# Nanobody mutations at the interface with an HTH cro/C1-type protein

The target is an HTH cro/C1-type domain-containing protein.

Target sequence: MEKLKNVHPGEILLEEFLRPMNISQNGLARAIGVSPRRINEIVLGKRAITADTALRLAKALGTSVQFWMGLQDEYDLREAQGIIASQLDSIQRLAA

Starting nanobody, numbered sequentially along the chain: EVQLVESGGGVVQPGGSLRLSCAASGFSISNSLMYWYRQAAGIERELIASITFAGKTRYVDSVKGRFTISRDNSENTMYLQMNSLRAEDTGLYYCASLNINNTNYTRGNPGYWGQGTLVTVSS

Predicted complex (target, then binder):
Amino acid sequence: MEKLKNVHPGEILLEEFLRPMNISQNGLARAIGVSPRRINEIVLGKRAITADTALRLAKALGTSVQFWMGLQDEYDLREAQGIIASQLDSIQRLAA
Amino acid sequence: EVQLVESGGGVVQPGGSLRLSCAASGFSISNSLMYWYRQAAGIERELIASITFAGKTRYVDSVKGRFTISRDNSENTMYLQMNSLRAEDTGLYYCASLNINNTNYTRGNPGYWGQGTLVTVSS
């Protein structure tokens, strides 16, 4: 089945916030009090947006916390579904 | 109250064109990621196109080059221009949105959905 590429929330952070707002990764890291490595790894899709990071991004960028947490949750769900699809097929609903 | 309302569906011959609209109320699409899904009979709903705040578009391969997603923030409306329609494009088309101020998220979904508009491609 044909699927759109799963989009890491770090891509949304880079392409829809940092670049249009002309904010560097180092500038964001300084503004929200985290290491530049954390921001770089998120942007590269190597690190999840945790609740801690989501709170800081929401404050600095004027979003809800749920915006970031929701993007991360959707990414994680789609990644996991792709990895364990055959294992899920063997699981039966438990009796209530 | 948040609403998304699709329109523009109908019956069309193969090779024909349709333009779908998704009118939003209760929030601004200028601050939303916007999506088109389609659902063929007996198949789960599939994401087929998306457009970001900055206008970056993504498409599944089967519609790329034939469908164009666009947004008009002044009319608070998203569009899907569908050209060169094929029988396999038949289905119910839904729009969906994720606004930057969304506090209502559910696993696996954008925050808000329309009711769908039916597209039938048949000779």

All structures and binding outcomes here come from computation, and none has been measured.

## CDR3 and CDR1 around target Phe67

The first variant combines Ile100Tyr and Gly108Tyr in CDR3, and computed binding goes down. In the parent, the best design so far, Ile100 rests against target Thr63 and Phe67 while its backbone pairs with that of target Ser64. Tyrosine keeps these contacts and reaches target Phe17, but another hydrogen bond to Ser64 disappears, as does the packing of binder Thr103 on target Gln66. Position 108 only grazes the target with either residue. The added bulk may shift the loop, though neither mutation can be blamed separately.

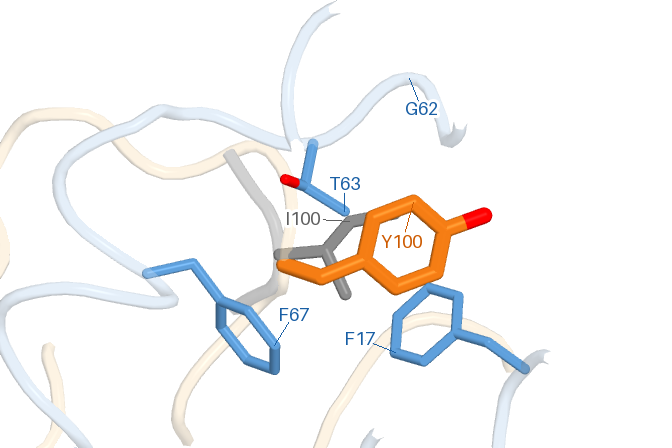
Ile100Tyr beside target Phe17, Thr63 and Phe67, with the old side chain in gray, the new one in orange and target residues in blue. In every panel, a dashed line is a polar contact in that particular model; the text goes by what most predictions agree on, which may be fewer bonds.

Leu33His, in CDR1, gives a large predicted loss. Leucine lies against target Phe67, whereas the histidine variant cannot be placed reliably on the target, so there are no new contacts to read. A polar imidazole is plausibly a poor partner for this hydrophobic patch.

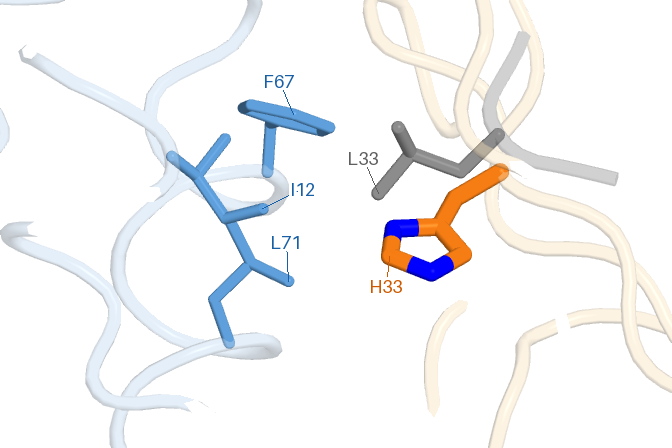
Leu33His with target Ile12, Phe67 and Leu71.

Ile100Val is expected to reduce affinity. Valine retains the packing on target Thr63 and Phe67 and the hydrogen bonds to Ser64, but binder Thr103 and Tyr105 both come away from target Gln66. Even this modest shortening of the side chain seems to change how the rest of CDR3 sits.

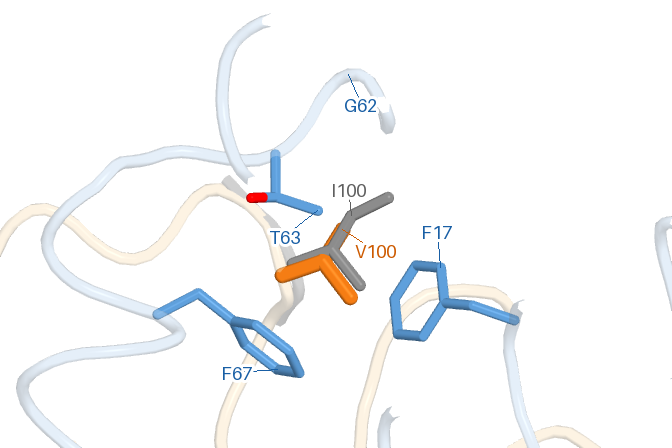
Ile100Val near target Phe17, Thr63 and Phe67.

Pairing Ile100Tyr with Asn102Ala also lowers computed binding. Tyrosine again adds target Phe17, this time with the Ser64 hydrogen bonds intact, and alanine preserves the backbone hydrogen bond from position 102 to that serine. The contacts do not explain the loss, although both variants carrying Tyr100 fall below the parent.

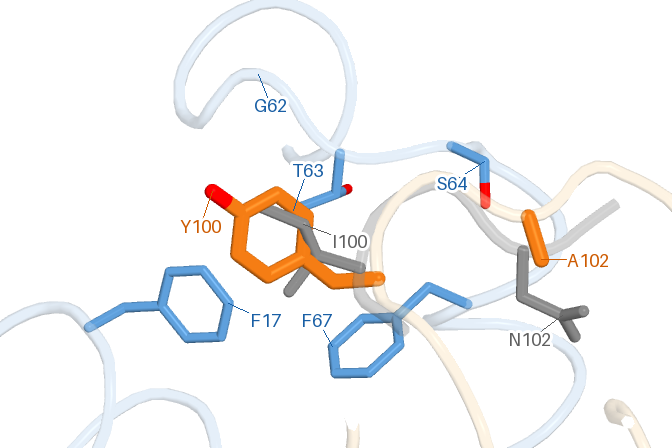
Ile100Tyr and Asn102Ala with target Phe17, Thr63, Ser64 and Phe67.

Leu98Tyr, near the base of CDR3, brings a predicted gain. Leucine offers only hydrophobic contact with target Phe67 and Leu71. Tyrosine keeps that, extends over target Gly70 and hydrogen bonds to the backbone of target Gln66 and Phe67. A glycine leaves a hollow on a helix surface, which probably lets the ring and its hydroxyl approach the main chain. Binder Arg107 also meets target Asp73, while binder Leu33 and Thr103 loosen from target Phe67 and Gln66, respectively. This variant becomes the parent.

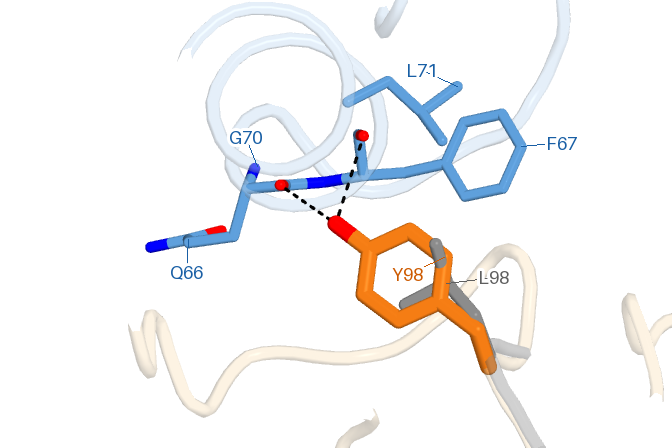
Leu98Tyr against target Gln66, Phe67, Gly70 and Leu71.

With Leu33Phe and Ile100Leu together, computed binding goes down. Leu33 only brushes the target in this parent, whereas phenylalanine presses against target Ile12, Glu16 and Phe67. Leu100 keeps the partners of isoleucine, and binder Arg58 picks up target Leu4. The extra contact does not account for a loss; crowding by the ring or the different branching of leucine might.

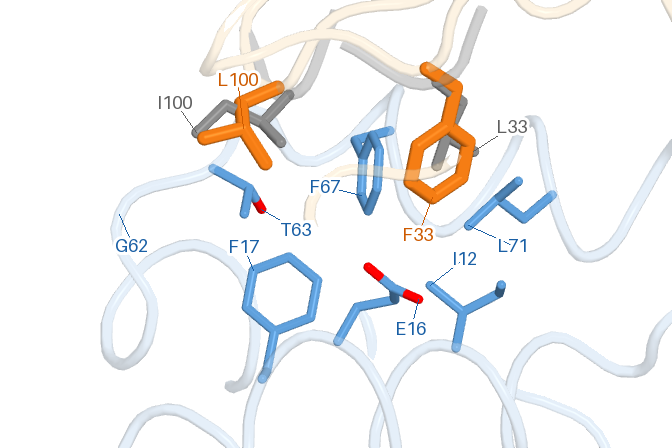
Leu33Phe and Ile100Leu among target Ile12, Glu16, Thr63 and Phe67.

## CDR2 along target Glu16

Ala54Val in CDR2, together with Pro110Ser in CDR3, is expected to enhance affinity. Alanine contributes a backbone hydrogen bond to target Glu16. Valine keeps it and adds packing against Glu16 and target Pro20, whose nonpolar ring suits a branched aliphatic side chain. Position 110 has no stable target contact before or after, but binder Arg107 trades its contact with target Asp73 for a salt bridge to Glu74. The benefit could come from the valine, from a loop freed of its proline, or from both. Both mutations pass into the new parent.

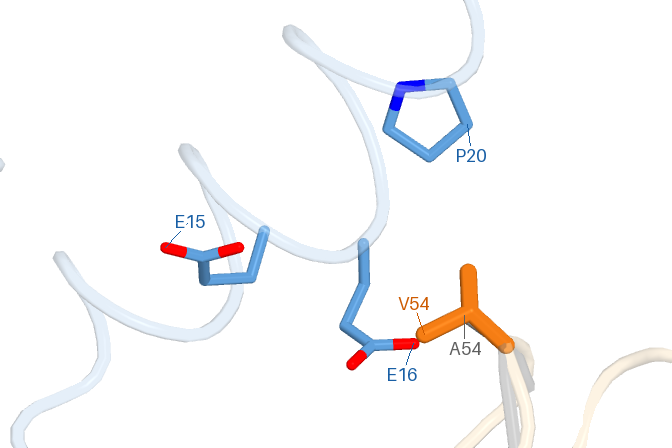
Ala54Val beside target Glu15, Glu16 and Pro20.

Val54Leu plus the CDR3 mutation Asn102Phe gives a predicted loss. Leucine engages target Glu16 and Pro20 as valine does, Phe102 keeps the backbone hydrogen bond to target Ser64, and binder Thr103 regains target Gln66. No cause is evident in these contacts, though the new phenyl ring finds no packing partner on the target.

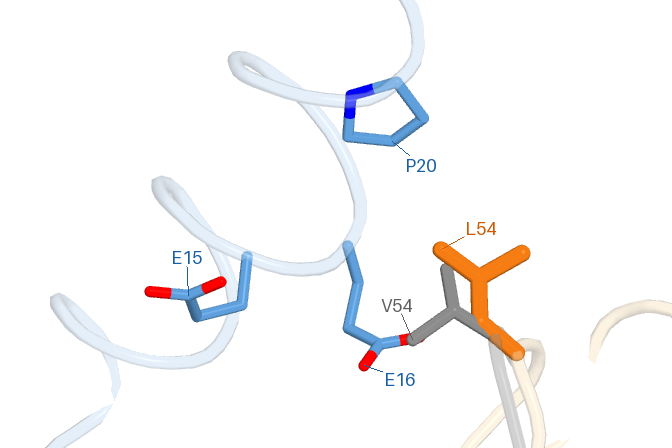
Val54Leu with target Glu15, Glu16 and Pro20.

For Phe53Met with Asn102Pro, computed binding falls steeply. In the parent, Phe53 sits against target Glu16, Phe17 and Phe67, and Asn102 makes its backbone hydrogen bond to target Ser64. The variant yields no trustworthy bound structure to compare. Proline lacks an amide hydrogen and restricts the backbone, so it could disrupt that bond, but this pair alone cannot separate such an effect from removal of the aromatic ring.

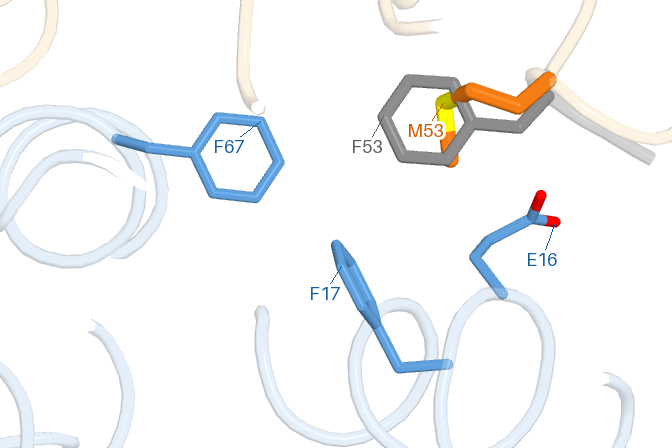
Phe53Met, with the variant laid onto the parent's pose, near target Glu16, Phe17 and Phe67.

Combining Thr52Tyr in CDR2 with Gly108Leu in CDR3 is expected to reduce affinity. Threonine both touches target Glu16 and hydrogen bonds to it. Tyrosine lies against target Ile12 and Glu16 but gives up the hydrogen bond. Leu108 finds no lasting partner, while binder Leu33 returns to target Phe67. A short hydroxyl side chain probably fits the glutamate better, although losing a flexible glycine may also cost something.

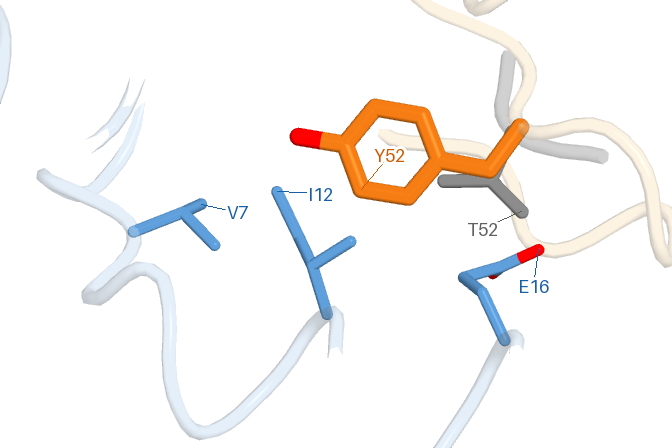
Thr52Tyr beside target Val7, Ile12 and Glu16.

## CDR3 from target Gly62 to Glu74

Asn101His and Asn104Ser leave computed binding about level, and the parent stays. Before and after, position 101 skims target Gly62, Thr63 and Ser64, and position 104 skims target Gln66. Binder Tyr105 loses its contact with target Met69 at no evident net cost. Both mutated sites appear peripheral enough to accept another polar residue.

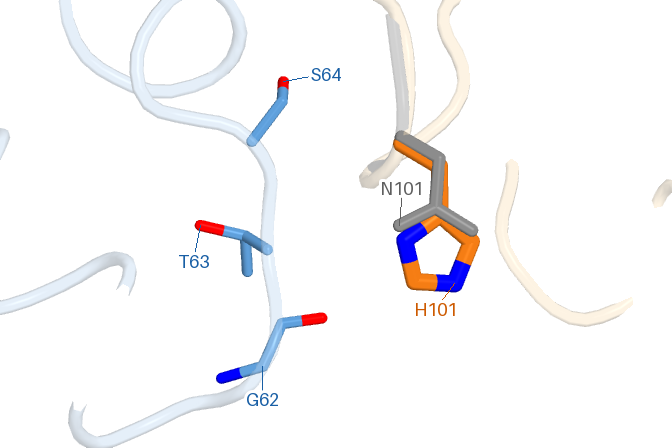
Asn101His next to target Gly62, Thr63 and Ser64.

Asn104Asp makes no appreciable difference to predicted affinity and is not kept. The faint contact with target Gln66 fades, so the new carboxylate presumably faces solvent. Elsewhere, binder Asp61 no longer sits close to the like-charged target Glu2, with no apparent benefit.

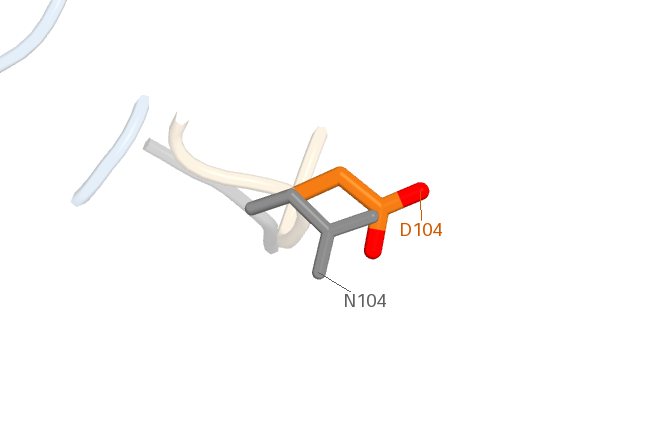
Asn104Asp, with no target residue near enough to be drawn.

Tyr98Gln produces a predicted loss. Glutamine only grazes target Phe67, Leu71 and Glu74, reproducing neither the packing of tyrosine nor its hydrogen bonds to the target backbone. The salt bridge from binder Arg107 to target Glu74 also goes. New contacts from binder Leu33 to target Ile12 and Phe67, and from binder Ser110 to target Gly70, do not compensate. Polarity without the ring seems insufficient here.

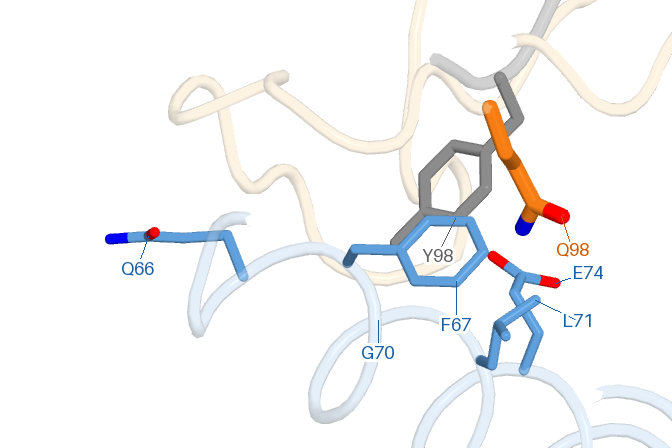
Tyr98Gln with target Gln66, Phe67, Gly70, Leu71 and Glu74.

## The loops across target Pro20, Phe17 and Phe67

With Val54Trp in CDR2, computed binding is essentially unchanged, so valine remains. Tryptophan keeps the contacts with target Glu16 and Pro20 and adds a hydrogen bond to the Glu16 backbone, while binder Leu33 settles against target Phe67. There appears to be room for a large side chain, but little reward for it.

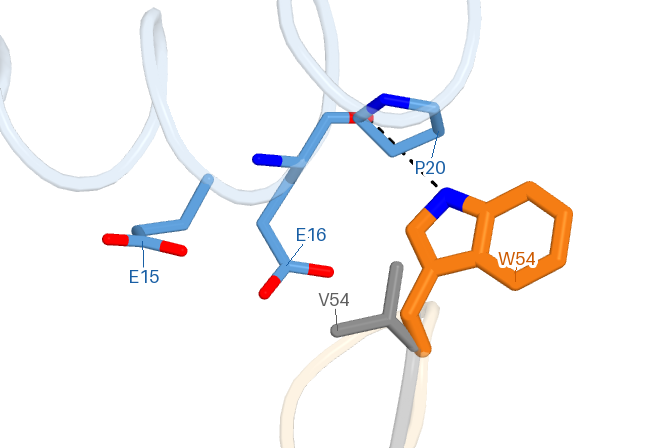
Val54Trp beside target Glu15, Glu16 and Pro20.

Tyr98Leu with Asn101His is expected to reduce affinity. Leucine still touches target Phe67 and Leu71 but gives up Gly70 and the hydrogen bonds to the helix backbone. His101 gains a hydrogen bond to the backbone of target Gly62. The reversion at 98 is the likelier cause, since tyrosine outperforms leucine when that is the only difference, and His101 appears in an otherwise neutral variant.

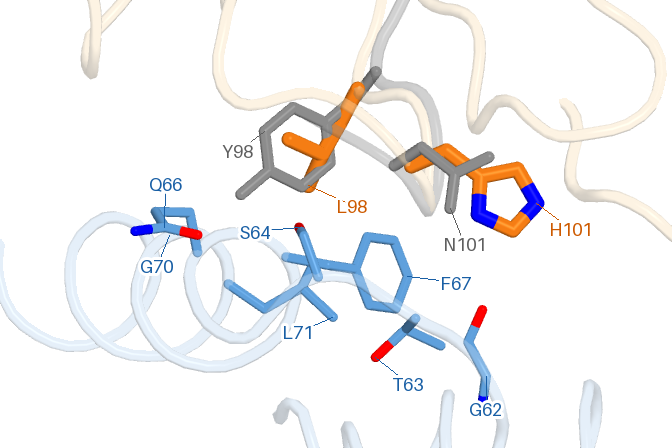
Tyr98Leu and Asn101His with target Gly62, Gln66, Phe67, Gly70 and Leu71.

When Phe53Met is paired with Asn101Tyr, computed binding goes up, and this variant becomes the parent. Methionine keeps the backbone hydrogen bond to target Glu16 and the packing on Glu16 and Phe17, but lets go of target Phe67. Tyr101 only brushes target Gly62 and Ser64, and binder Lys56 gains a salt bridge to target Glu15. A flexible methionine may let CDR2 settle along the acidic helix, though neither mutation is tested alone. Its acceptance here points to Pro102 as the more likely problem in the earlier Phe53Met variant.

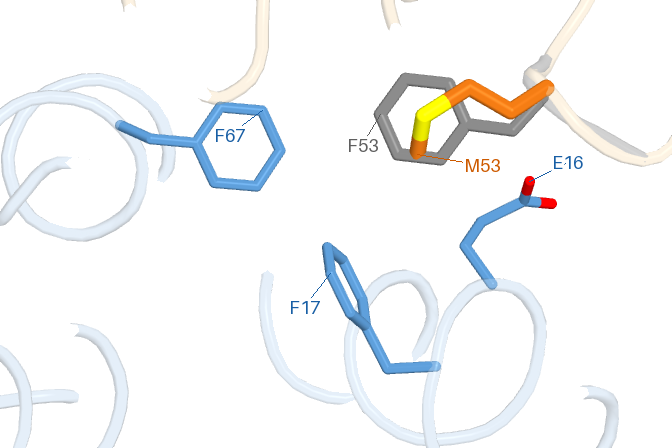
Phe53Met among target Glu16, Phe17 and Phe67.

Leu33Ile with Ile100Leu results in a predicted loss. Leu33 rests on target Phe67 in this parent, whereas isoleucine hardly reaches it. Leu100 keeps target Phe67 and the Ser64 hydrogen bonds but exchanges target Thr63 for Phe17. Binder Lys56 loses its bridge to target Glu15, while binder Asp61 gains contact with target Glu2. Both mutations swap isomers, which suggests that shape matters at one or both sites, beyond hydrophobicity alone.

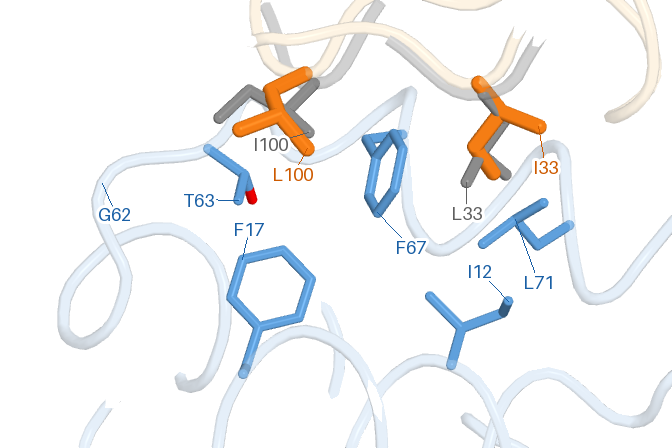
Leu33Ile and Ile100Leu with target Ile12, Phe17, Thr63, Phe67 and Leu71.

## The whole interface

The best design carries Phe53Met, Ala54Val, Leu98Tyr, Asn101Tyr and Pro110Ser. It shows a large predicted gain over the starting nanobody, and its interface is modelled with confidence.

Final sequence: EVQLVESGGGVVQPGGSLRLSCAASGFSISNSLMYWYRQAAGIERELIASITMVGKTRYVDSVKGRFTISRDNSENTMYLQMNSLRAEDTGLYYCASYNIYNTNYTRGNSGYWGQGTLVTVSS

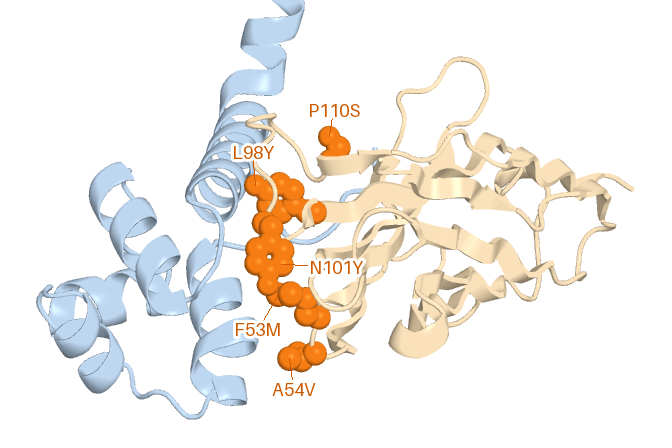
The final complex, with the target in pale blue, the binder in pale orange and the side chains that differ from the start as orange spheres.

Around target Phe67, the predictions favor closely fitted hydrophobic side chains supported by hydrogen bonds to the main chain. The clearest case is binder Tyr98, whose ring covers target Gly70 and whose hydroxyl reaches the helix backbone; leucine and glutamine both do less well. Binder Leu33 and Ile100 are best retained, since every variant replacing either loses computed binding, though often alongside another mutation. Binder positions 100 and 102 should keep their backbone hydrogen bonds to target Ser64.

Along the target's acidic helix, the favored binder has a short hydrogen-bonding Thr52 at target Glu16, with nonpolar Met53 and Val54 against target Phe17 and Pro20. Those last two each arrive with a second mutation, and tryptophan serves about as well at 54. Binder Lys56 and Arg58 supply positive charge for target Glu11, with Lys56 also reaching Glu15. Framework Leu47 and Val60 to Ser62 hold the target's N-terminal segment, and binder Tyr105 meets target Gln66, Met69 and Asp73, although no variant tests these or the basic residues.

The predictions argue against histidine at binder position 33 and, less directly, against proline at 102 and bulky residues at 52 or 108. Polar swaps at 104 offer little, and added contacts alone are no assurance of better predicted binding.